Editing a nanobody against a DUF402 protein

The target is a DUF402 domain-containing protein from Chloroflexota.

Target sequence: MITVVKQNPLGEAKVQYQGEIVERTSHKVIIQAYWSRTTKNLGYTSFEPGDRFIEYYYSNRWFNIFDIASTDGERKGWYCNIAEPAVIFDNRIEQVDLLLDVWVTPKGETLILDEDE

Starting nanobody, numbered sequentially like the target: EVQLVESGGGLVQPGGSLRLSCAASGRLSSNVVMGWYRQAPGKGRELVAGINSSGVVLGYADSVKGRFTISRDNAKNTLYLQMNSLRPEDTAVYYCAFVYIPLIGGEVYFDVYWGQGTLVTVSS

Predicted complex (target, then binder):
């Protein structure tokens, strides 16, 4: 298990959750996590309880990627974030998200997202 | 491979204007987003303005609204930032970013390319 801490630009934790490590190399950690909150309707997709998030974090790249599928295994799409390179510890990942975010559908269509900040 | 070169930075007095340019070279497939970010000393990199490949402005940071204008010239693969009414707080290294989402074999390879930056100093 590893803890993910999403931070604002001041270094304050905004979101924290745990996931299972799927792969770990010198510059990359891939984790599996599940949407555990109530349904979040985003218009272009929804995040529902039990949705599977395969999350890719890099200590040397300015992004992260979430590969998202429903509980029955149907891919919903990819959520791609411009972010500062992650700081990766043994049991903890810290990352400051930057704007912008991009949603990619299974067909490869892209949607640029604004986030409240 | 994409190479980004920023230019147009310099020393300017408060209230002055500068125009930044970012020339992209190399093979550009469907890039999704281009943007200007800035980094002041001792701070993180922040988004200033973004624009999509169709020339639609995605937004401006609140601190620059009404003063800065992002635009692009697709024929020249060049991104611009017109900066008016400059303030000392605008002092930073300005970076352009190009965001690519190549879809290879049904997998997404999201990537962000940065220029080396151009320094803007606003001081009396």
């Amino acid at each position: 298990m590893i803890t993910v801490v999403k931070q604002n630009p001041l270094g304050e934790a905004k979101v924290q959750y745990q996931g299972e490590i799927v792969e770990r190399t010198s510059h990359k950690v891939i984790i599996q996590a599940y949407w555990s909150r109530t349904t979040k309707n985003l218009g272009y997709t929804s995040f529902e309880p039990g949705d599977r998030f395969i999350e890719y974090y890099y200590s040397n790249r300015w992004f992260n990627i979430f590969d998202i599928a429903s509980t029955d295994g149907e891919r919903k799409g990819w959520y791609c974030n411009i972010a500062e390179p992650a700081v990766i510890f043994d049991n903890r990942i810290e990352q400051v998200d930057l704007l912008l975010d991009v949603w990619v559908t299974p067909k490869g269509e892209t949607l640029i997202l604004d986030e409240d900040e | 491979e994409v190479q980004l070169v920023e230019s147009g930075g310099g020393l300017v007095q408060p209230g002055g204007s500068l125009r930044l340019s970012c020339a992209a070279s190399g093979r550009l497939s469907s890039n999704v987003v281009m943007g200007w970010y800035r980094q002041a000393p001792g701070k993180g990199r922040e988004l200033v303005a973004g624009i999509n490949s169709s020339g639609v402005v995605l937004g401006y940071a609140d601190s620059v609204k009404g003063r800065f204008t992002i635009s692009r010239d697709n024929a020249k693969n060049t991104l611009y930032l017109q900066m008016n009414s400059l303030r000392p707080e605008d002092t930073a290294v300005y970076y352009c970013a190009f965001v690519y989402i190549p879809l290879i074999g049904g997998e997404v390879y999201f990537d962000v390319y940065w220029g080396q930056g151009t320094l803007v100093t606003v001081s009396s």

Every structure here, and every gain, loss or tie in binding, is a computational estimate rather than a measurement.

Round 1. The starting design is the first incumbent, or best design so far. In its CDR3, Leu103 grazes target Lys107 and Gly108, and Val112 packs against target Phe63 and Ile82. Does editing Leu103 to Ile and Val112 to Thr leave binding unchanged?

Result: No, predicted binding goes down, and no reliable pose emerges. Thr may put a hydroxyl where the surface favors hydrocarbon, but either edit could be responsible.

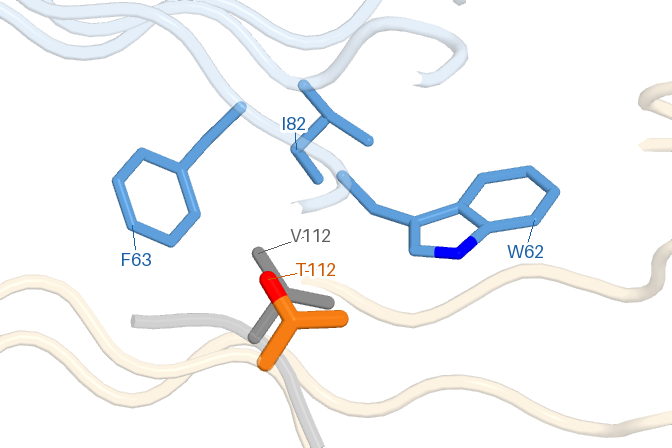
Val112 to Thr beside target Trp62, Phe63 and Ile82, with the old side chain gray, the new one orange and target residues blue. Each close-up shows one of several predicted models, with close polar atoms joined by dashes; the discussion ignores those that don't recur across predictions.

Round 2. Binder Gly106 skims target Arg75 and Trp78, while Val112 rests on target Phe63 and Ile82. Imagine editing Gly106 to Tyr and Val112 to Phe. How would affinity compare?

Result: Predicted affinity is far lower, again without a trustworthy pose. Both edits replace small residues with rings, which may crowd the interface or distort CDR3.

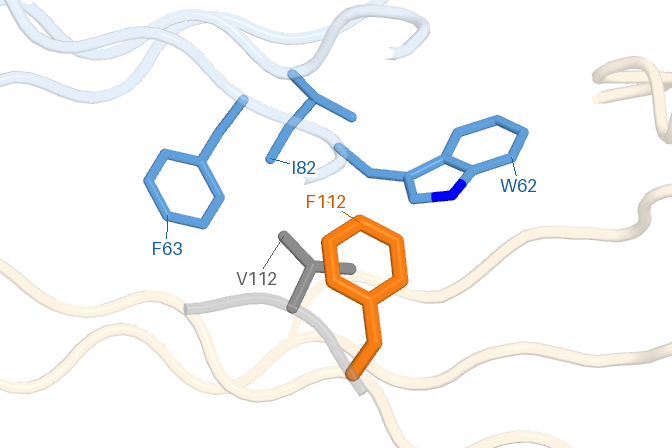
Val112 to Phe beside target Trp62, Phe63 and Ile82.

Round 3. Binder Val32, in CDR1, touches target Thr110, and Ile101, in CDR3, touches target Val102 and Thr110. Should we expect Val32 to Leu with Ile101 to Ser to boost binding?

Result: No, expect about the same, so the incumbent stays. Leu32 makes no lasting contact, and Ser101 only brushes the target. Binder Leu103 now packs against target Pro106 and Lys107, perhaps offsetting those losses.

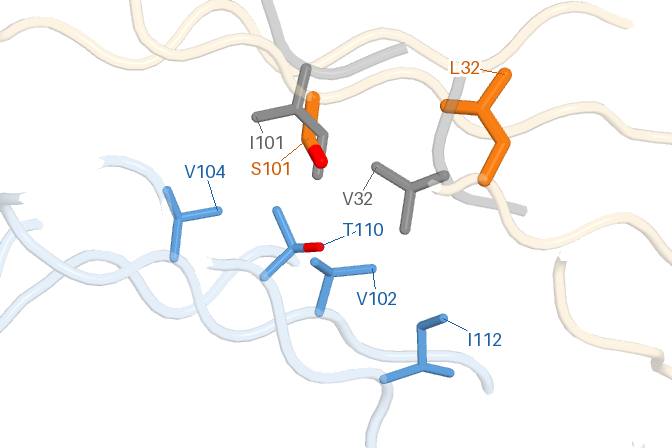
Ile101 to Ser and Val32 to Leu, with target Val102, Val104, Thr110 and Ile112.

Round 4. Binder Leu58, in CDR2, lies against target Ile112, and Val108, in CDR3, against target Trp78 and Val104. Does editing Leu58 to Phe and Val108 to Leu leave binding unchanged?

Result: No, predicted binding goes up, and both edits carry forward. Phe58 adds target Leu100, while Leu108 keeps the same partners. Binder Asp111 gains a salt bridge to target Arg61, and Leu103 settles on target Lys107 and Gly108. The larger side chains plausibly bury more hydrophobic surface, though their shares cannot be separated.

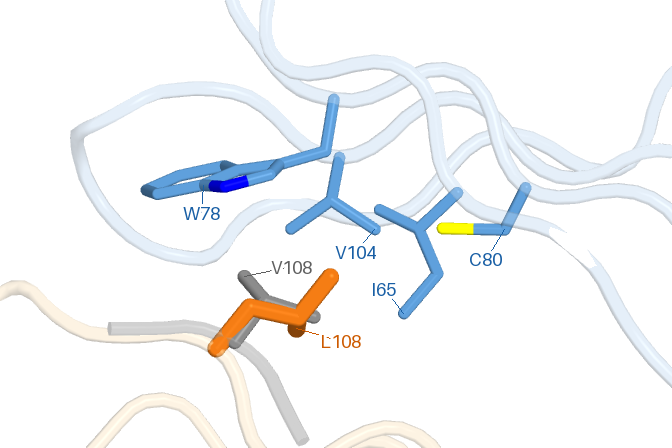
Val108 to Leu among target Ile65, Trp78, Cys80 and Val104.

Round 5. Binder Phe58 covers target Leu100 and Ile112, and Phe110, in CDR3, meets target Phe63, Ile65, Cys80 and Ile82. Imagine editing Phe58 to Leu and Phe110 to Asp. How would affinity compare?

Result: Predicted affinity is far lower, with no dependable pose. The starting design tolerates Leu58, so suspicion falls on Asp110, whose charge would be costly to bury among nonpolar side chains.

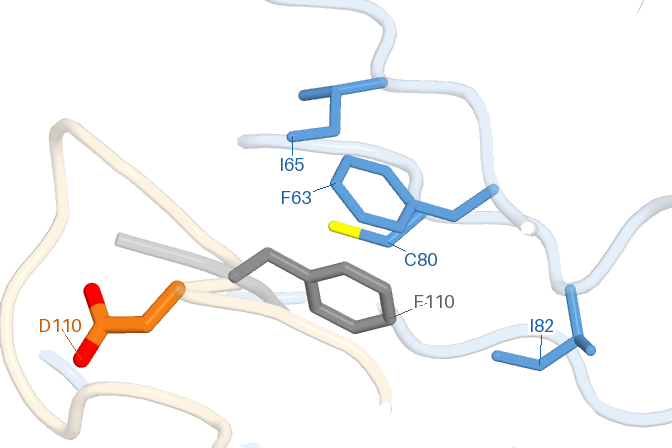
Phe110 to Asp, laid onto the earlier design's pose, with target Phe63, Ile65, Cys80 and Ile82.

Round 6. Binder Asn31, in CDR1, grazes target Gly108 and Thr110, and Leu103 packs against target Trp78, Lys107 and Gly108. Should we expect Asn31 to Arg with Leu103 to Asp to boost binding?

Result: No, expect a decline. Arg31 remains peripheral, Asp103 loses steady contact, and the backbone hydrogen bond from binder Gly106 to target Arg75 disappears. Despite the nearby lysine, a carboxylate seems a poor substitute for nonpolar packing.

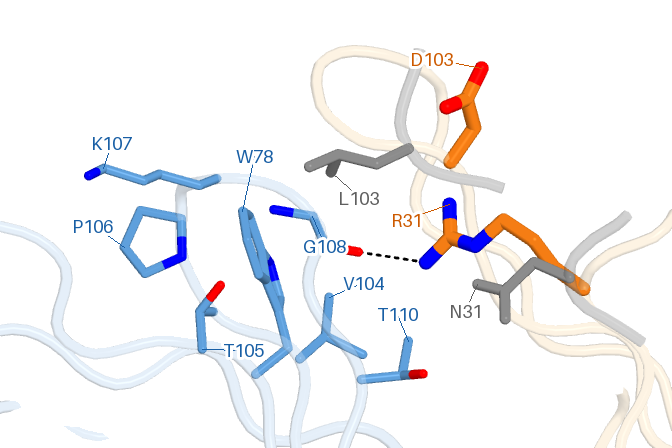
Leu103 to Asp and Asn31 to Arg, with target Trp78, Lys107, Gly108 and Thr110.

Round 7. Binder Leu103 still sits against target Trp78, Lys107 and Gly108. Does editing Leu103 to His alone leave binding unchanged?

Result: No, predicted binding goes down. His103 retains only target Gly108, and binder Gly106 again loses its bond to target Arg75. This isolated edit shows that the position matters, probably because a polar ring fits less well against the tryptophan.

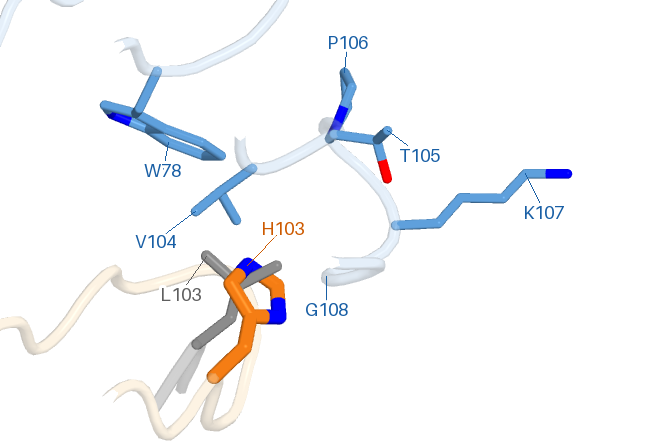
Leu103 to His near target Trp78, Lys107 and Gly108.

Round 8. Binder Leu28, in CDR1, has no stable target contact, and Leu103 has the same partners as before. Imagine editing Leu28 to Ile and Leu103 to Val. How would affinity compare?

Result: Predicted affinity is higher, and this becomes the incumbent. Ile28 stays off the target, while Val103 holds target Trp78 and Gly108. Binder Glu107 gains a salt bridge to target Arg75, and Leu108 reaches target Ile65. A compact hydrophobe may seat the loop better, although an indirect effect of Ile28 is possible.

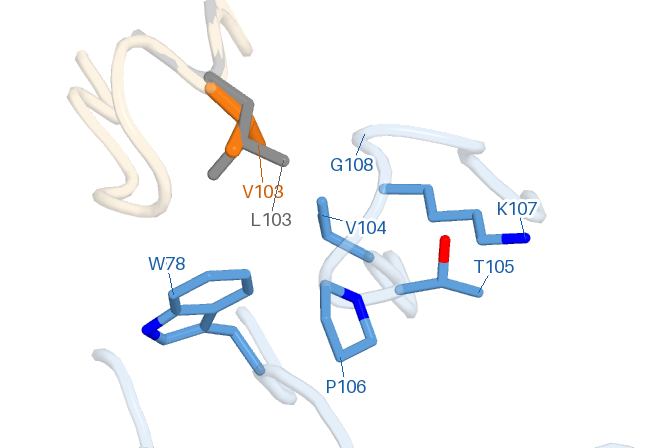
Leu103 to Val near target Trp78, Lys107 and Gly108.

Round 9. In CDR3, Val99 touches target Ile82, and Leu108 touches target Ile65, Trp78 and Val104. Should we expect Val99 to Thr with Leu108 to Asp to boost binding?

Result: No, expect a steep decline. The pose shifts, Asp108 has no steady partner, and binder Val103 loses its packing. Thr99 still meets target Ile82, so the likelier cause is a charge introduced at a hydrophobic patch.

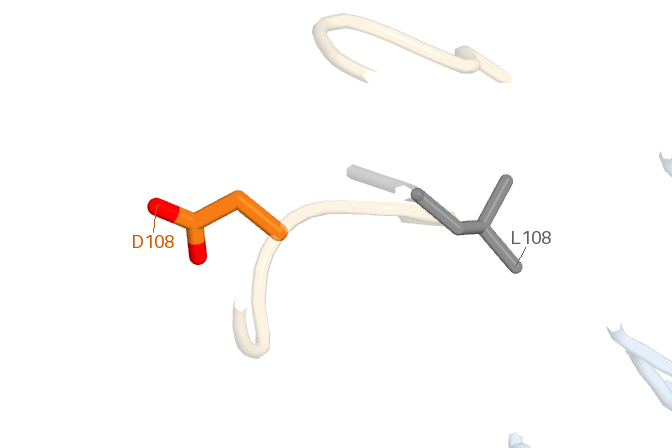
Leu108 to Asp, with the old binder laid onto the new pose and no target residue close enough to draw.

Round 10. Binder Tyr100, in CDR3, makes no steady contact, while Phe110 meets target Phe63, Ile65, Cys80 and Ile82. Does editing Tyr100 to Asn and Phe110 to Leu leave binding unchanged?

Result: No, predicted binding goes up, and both edits are kept. Asn100 also stays clear, and Leu110 retains only target Phe63 and Cys80. Binder Asn31 now packs on target Thr110, and framework Tyr37 moves its hydrogen bond from the backbone of target Leu99 to that of Leu98. The pair may let the binder reseat, since the edited residues' own contacts do not explain the gain.

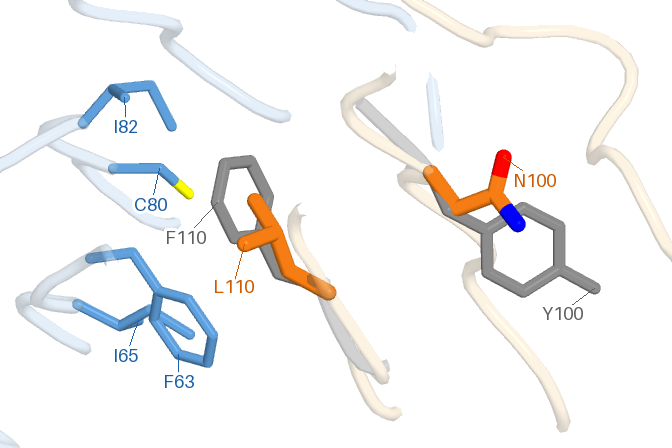
Phe110 to Leu and Tyr100 to Asn, with target Phe63, Ile65, Cys80 and Ile82.

Round 11. Binder Gly106 bonds through its backbone to target Arg75, and Leu108 packs against target Ile65 and Trp78. Imagine editing Gly106 to Ser and Leu108 to Ile. How would affinity compare?

Result: Predicted affinity is far lower. Ser106 keeps the bond and Ile108 even adds target Val104, but binder Glu107 loses its salt bridge and Ile101 loses its packing. Replacing flexible glycine, or branching next to the backbone at 108, may reshape the loop.

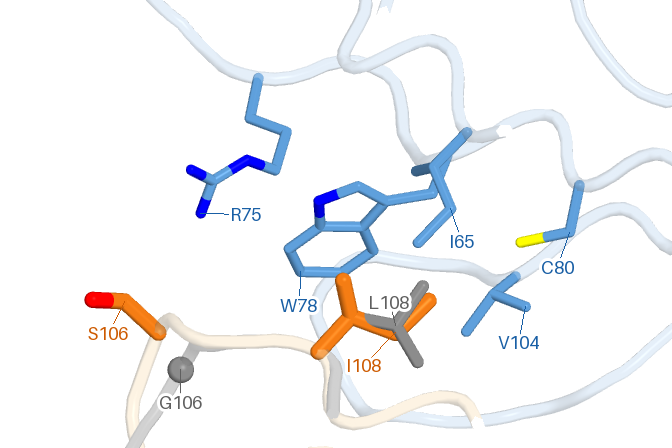
Leu108 to Ile and Gly106 to Ser, with target Ile65, Arg75, Trp78 and Val104.

Round 12. Binder Gly106 holds target Arg75, and Val112 now lies against target Trp62 and Phe63. Should we expect Gly106 to Tyr with Val112 to Leu to boost binding?

Result: No, expect a large decline. Tyr106 preserves the backbone bond and Leu112 adds target Ile82, although binder Asn31 slips off target Thr110. These contacts hardly explain the drop. As in rounds 2 and 11, glycine is replaced, hinting that the loop needs its backbone freedom.

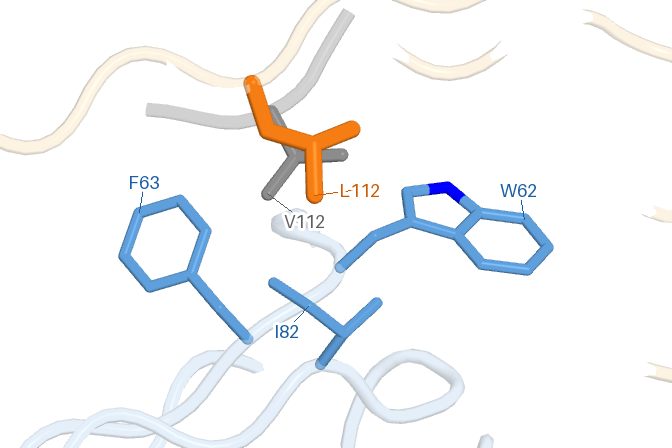
Val112 to Leu beside target Trp62, Phe63 and Ile82.

Round 13. Binder Leu108 touches target Ile65 and Trp78, and Leu110 touches target Phe63 and Cys80. Does editing Leu108 to Val and Leu110 to Phe, their starting identities, leave binding unchanged?

Result: No, predicted binding falls sharply. Val108 trades target Ile65 for Val104, and Phe110 takes up Ile65. Binder Val103 loses target Trp78, and Gly106 loses its bond to target Arg75. The leucine pair appears to position the rest of CDR3 better.

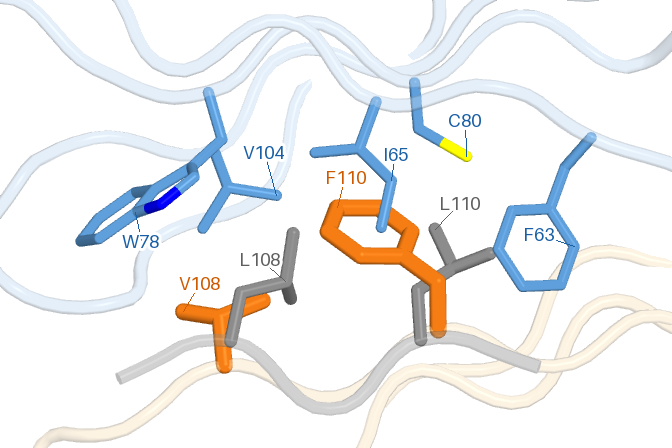
Leu110 to Phe and Leu108 to Val among target Phe63, Ile65, Trp78, Cys80 and Val104.

Round 14. Binder Val32 by now has no steady target contact. Imagine a version differing only by Val32 to Asn. How would affinity compare?

Result: Predicted affinity is higher, making this the incumbent. Asn32 makes no steady contact either, but neighboring Asn31 gains a hydrogen bond to target Thr110, while binder Val33 leaves target Leu100. The benefit seems indirect, perhaps through the shape of CDR1.

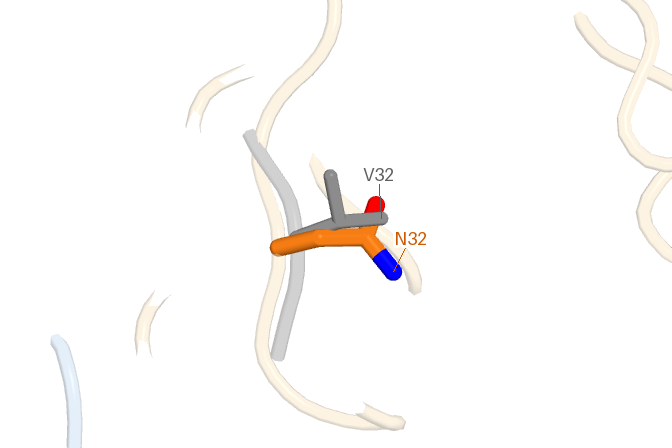
Val32 to Asn, with no target residue close enough to draw.

Round 15. In CDR2, Ser54 has no lasting contact, and Phe58 covers target Leu100 and Ile112. Should we expect Ser54 to Gly with Phe58 to Gly to boost binding?

Result: No, expect little change, and the incumbent stays. Gly54 remains off the target, and Gly58 only skims target Ile112. Binder Leu47 picks up target Leu99 and Leu100, and Val33 meets target Val102, so neighbors may compensate for the missing ring.

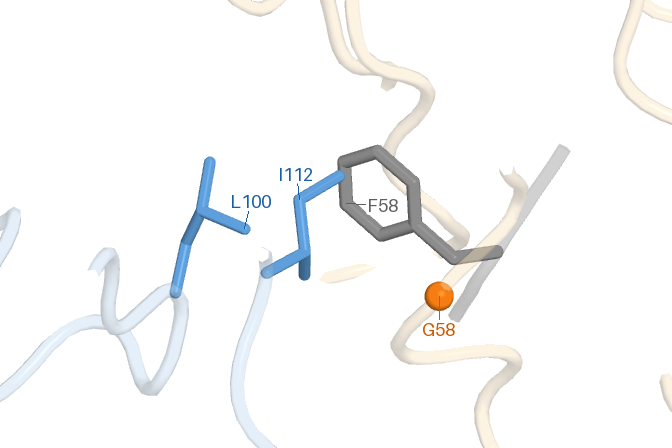
Phe58 to Gly beside target Leu100 and Ile112.

Round 16. Binder Ile101 packs against target Val104 and Thr110, and Glu107 forms a salt bridge with target Arg75. Does editing Ile101 to Phe and Glu107 to Thr leave binding unchanged?

Result: No, predicted binding goes down. Phe101 adds target Cys80 and Val102, but Thr107 merely grazes target Trp78. The lost charge pair may outweigh the added packing, or the ring may be too bulky.

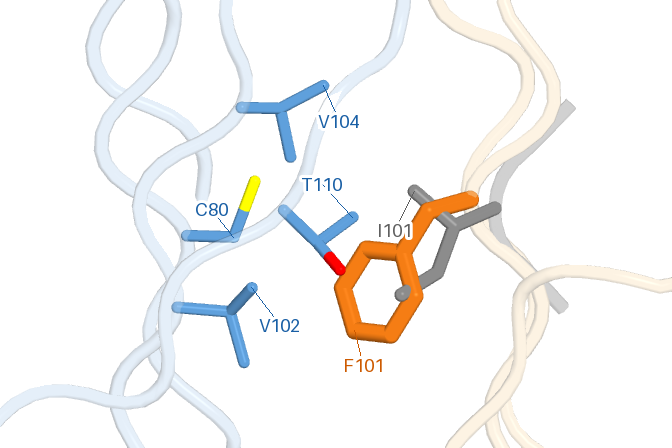
Ile101 to Phe among target Cys80, Val102, Val104 and Thr110.

The best design comes from round 14 and is predicted to bind far better than the start, with a confidently modelled interface. It carries Leu28 to Ile, Val32 to Asn, Leu58 to Phe, Tyr100 to Asn, Leu103 to Val, Val108 to Leu and Phe110 to Leu.

Final sequence: EVQLVESGGGLVQPGGSLRLSCAASGRISSNNVMGWYRQAPGKGRELVAGINSSGVVFGYADSVKGRFTISRDNAKNTLYLQMNSLRPEDTAVYYCAFVNIPVIGGELYLDVYWGQGTLVTVSS

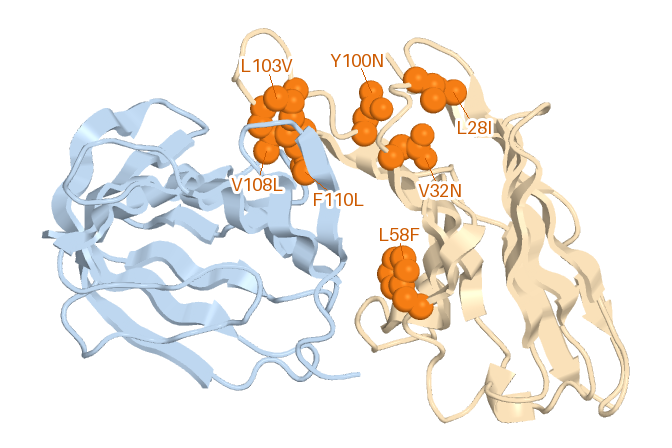
The whole final complex, target pale blue and binder pale orange, with side chains that differ from the start as orange spheres.

For this target, the predictions favor medium-sized aliphatic side chains in CDR3: Leu108 against target Ile65, Trp78 and Val104, Leu110 against target Phe63 and Cys80, Val112 against target Trp62 and Phe63, and Val103 against target Gly108. Framework Arg45 and Trp114 also cover target Trp62.

Around this core, the favored design pairs binder Glu107 and Asp111 with target Arg75 and Arg61. It makes hydrogen bonds from binder Gly106 to target Arg75, Asn31 to target Gly108 and Thr110, and Tyr37 to target Leu98. Asn at binder position 32 helps without steady contact, while positions 58 and 101 seem able to accept smaller residues.

The predictions argue against His at binder position 103 and, less certainly because those edits come in pairs, against Asp at 103, 108 or 110, shortening or rebranching Leu108, and replacing Gly106, Glu107 or Val112. They favor side chains that preserve the loop's overall fit over those that simply touch more of the target.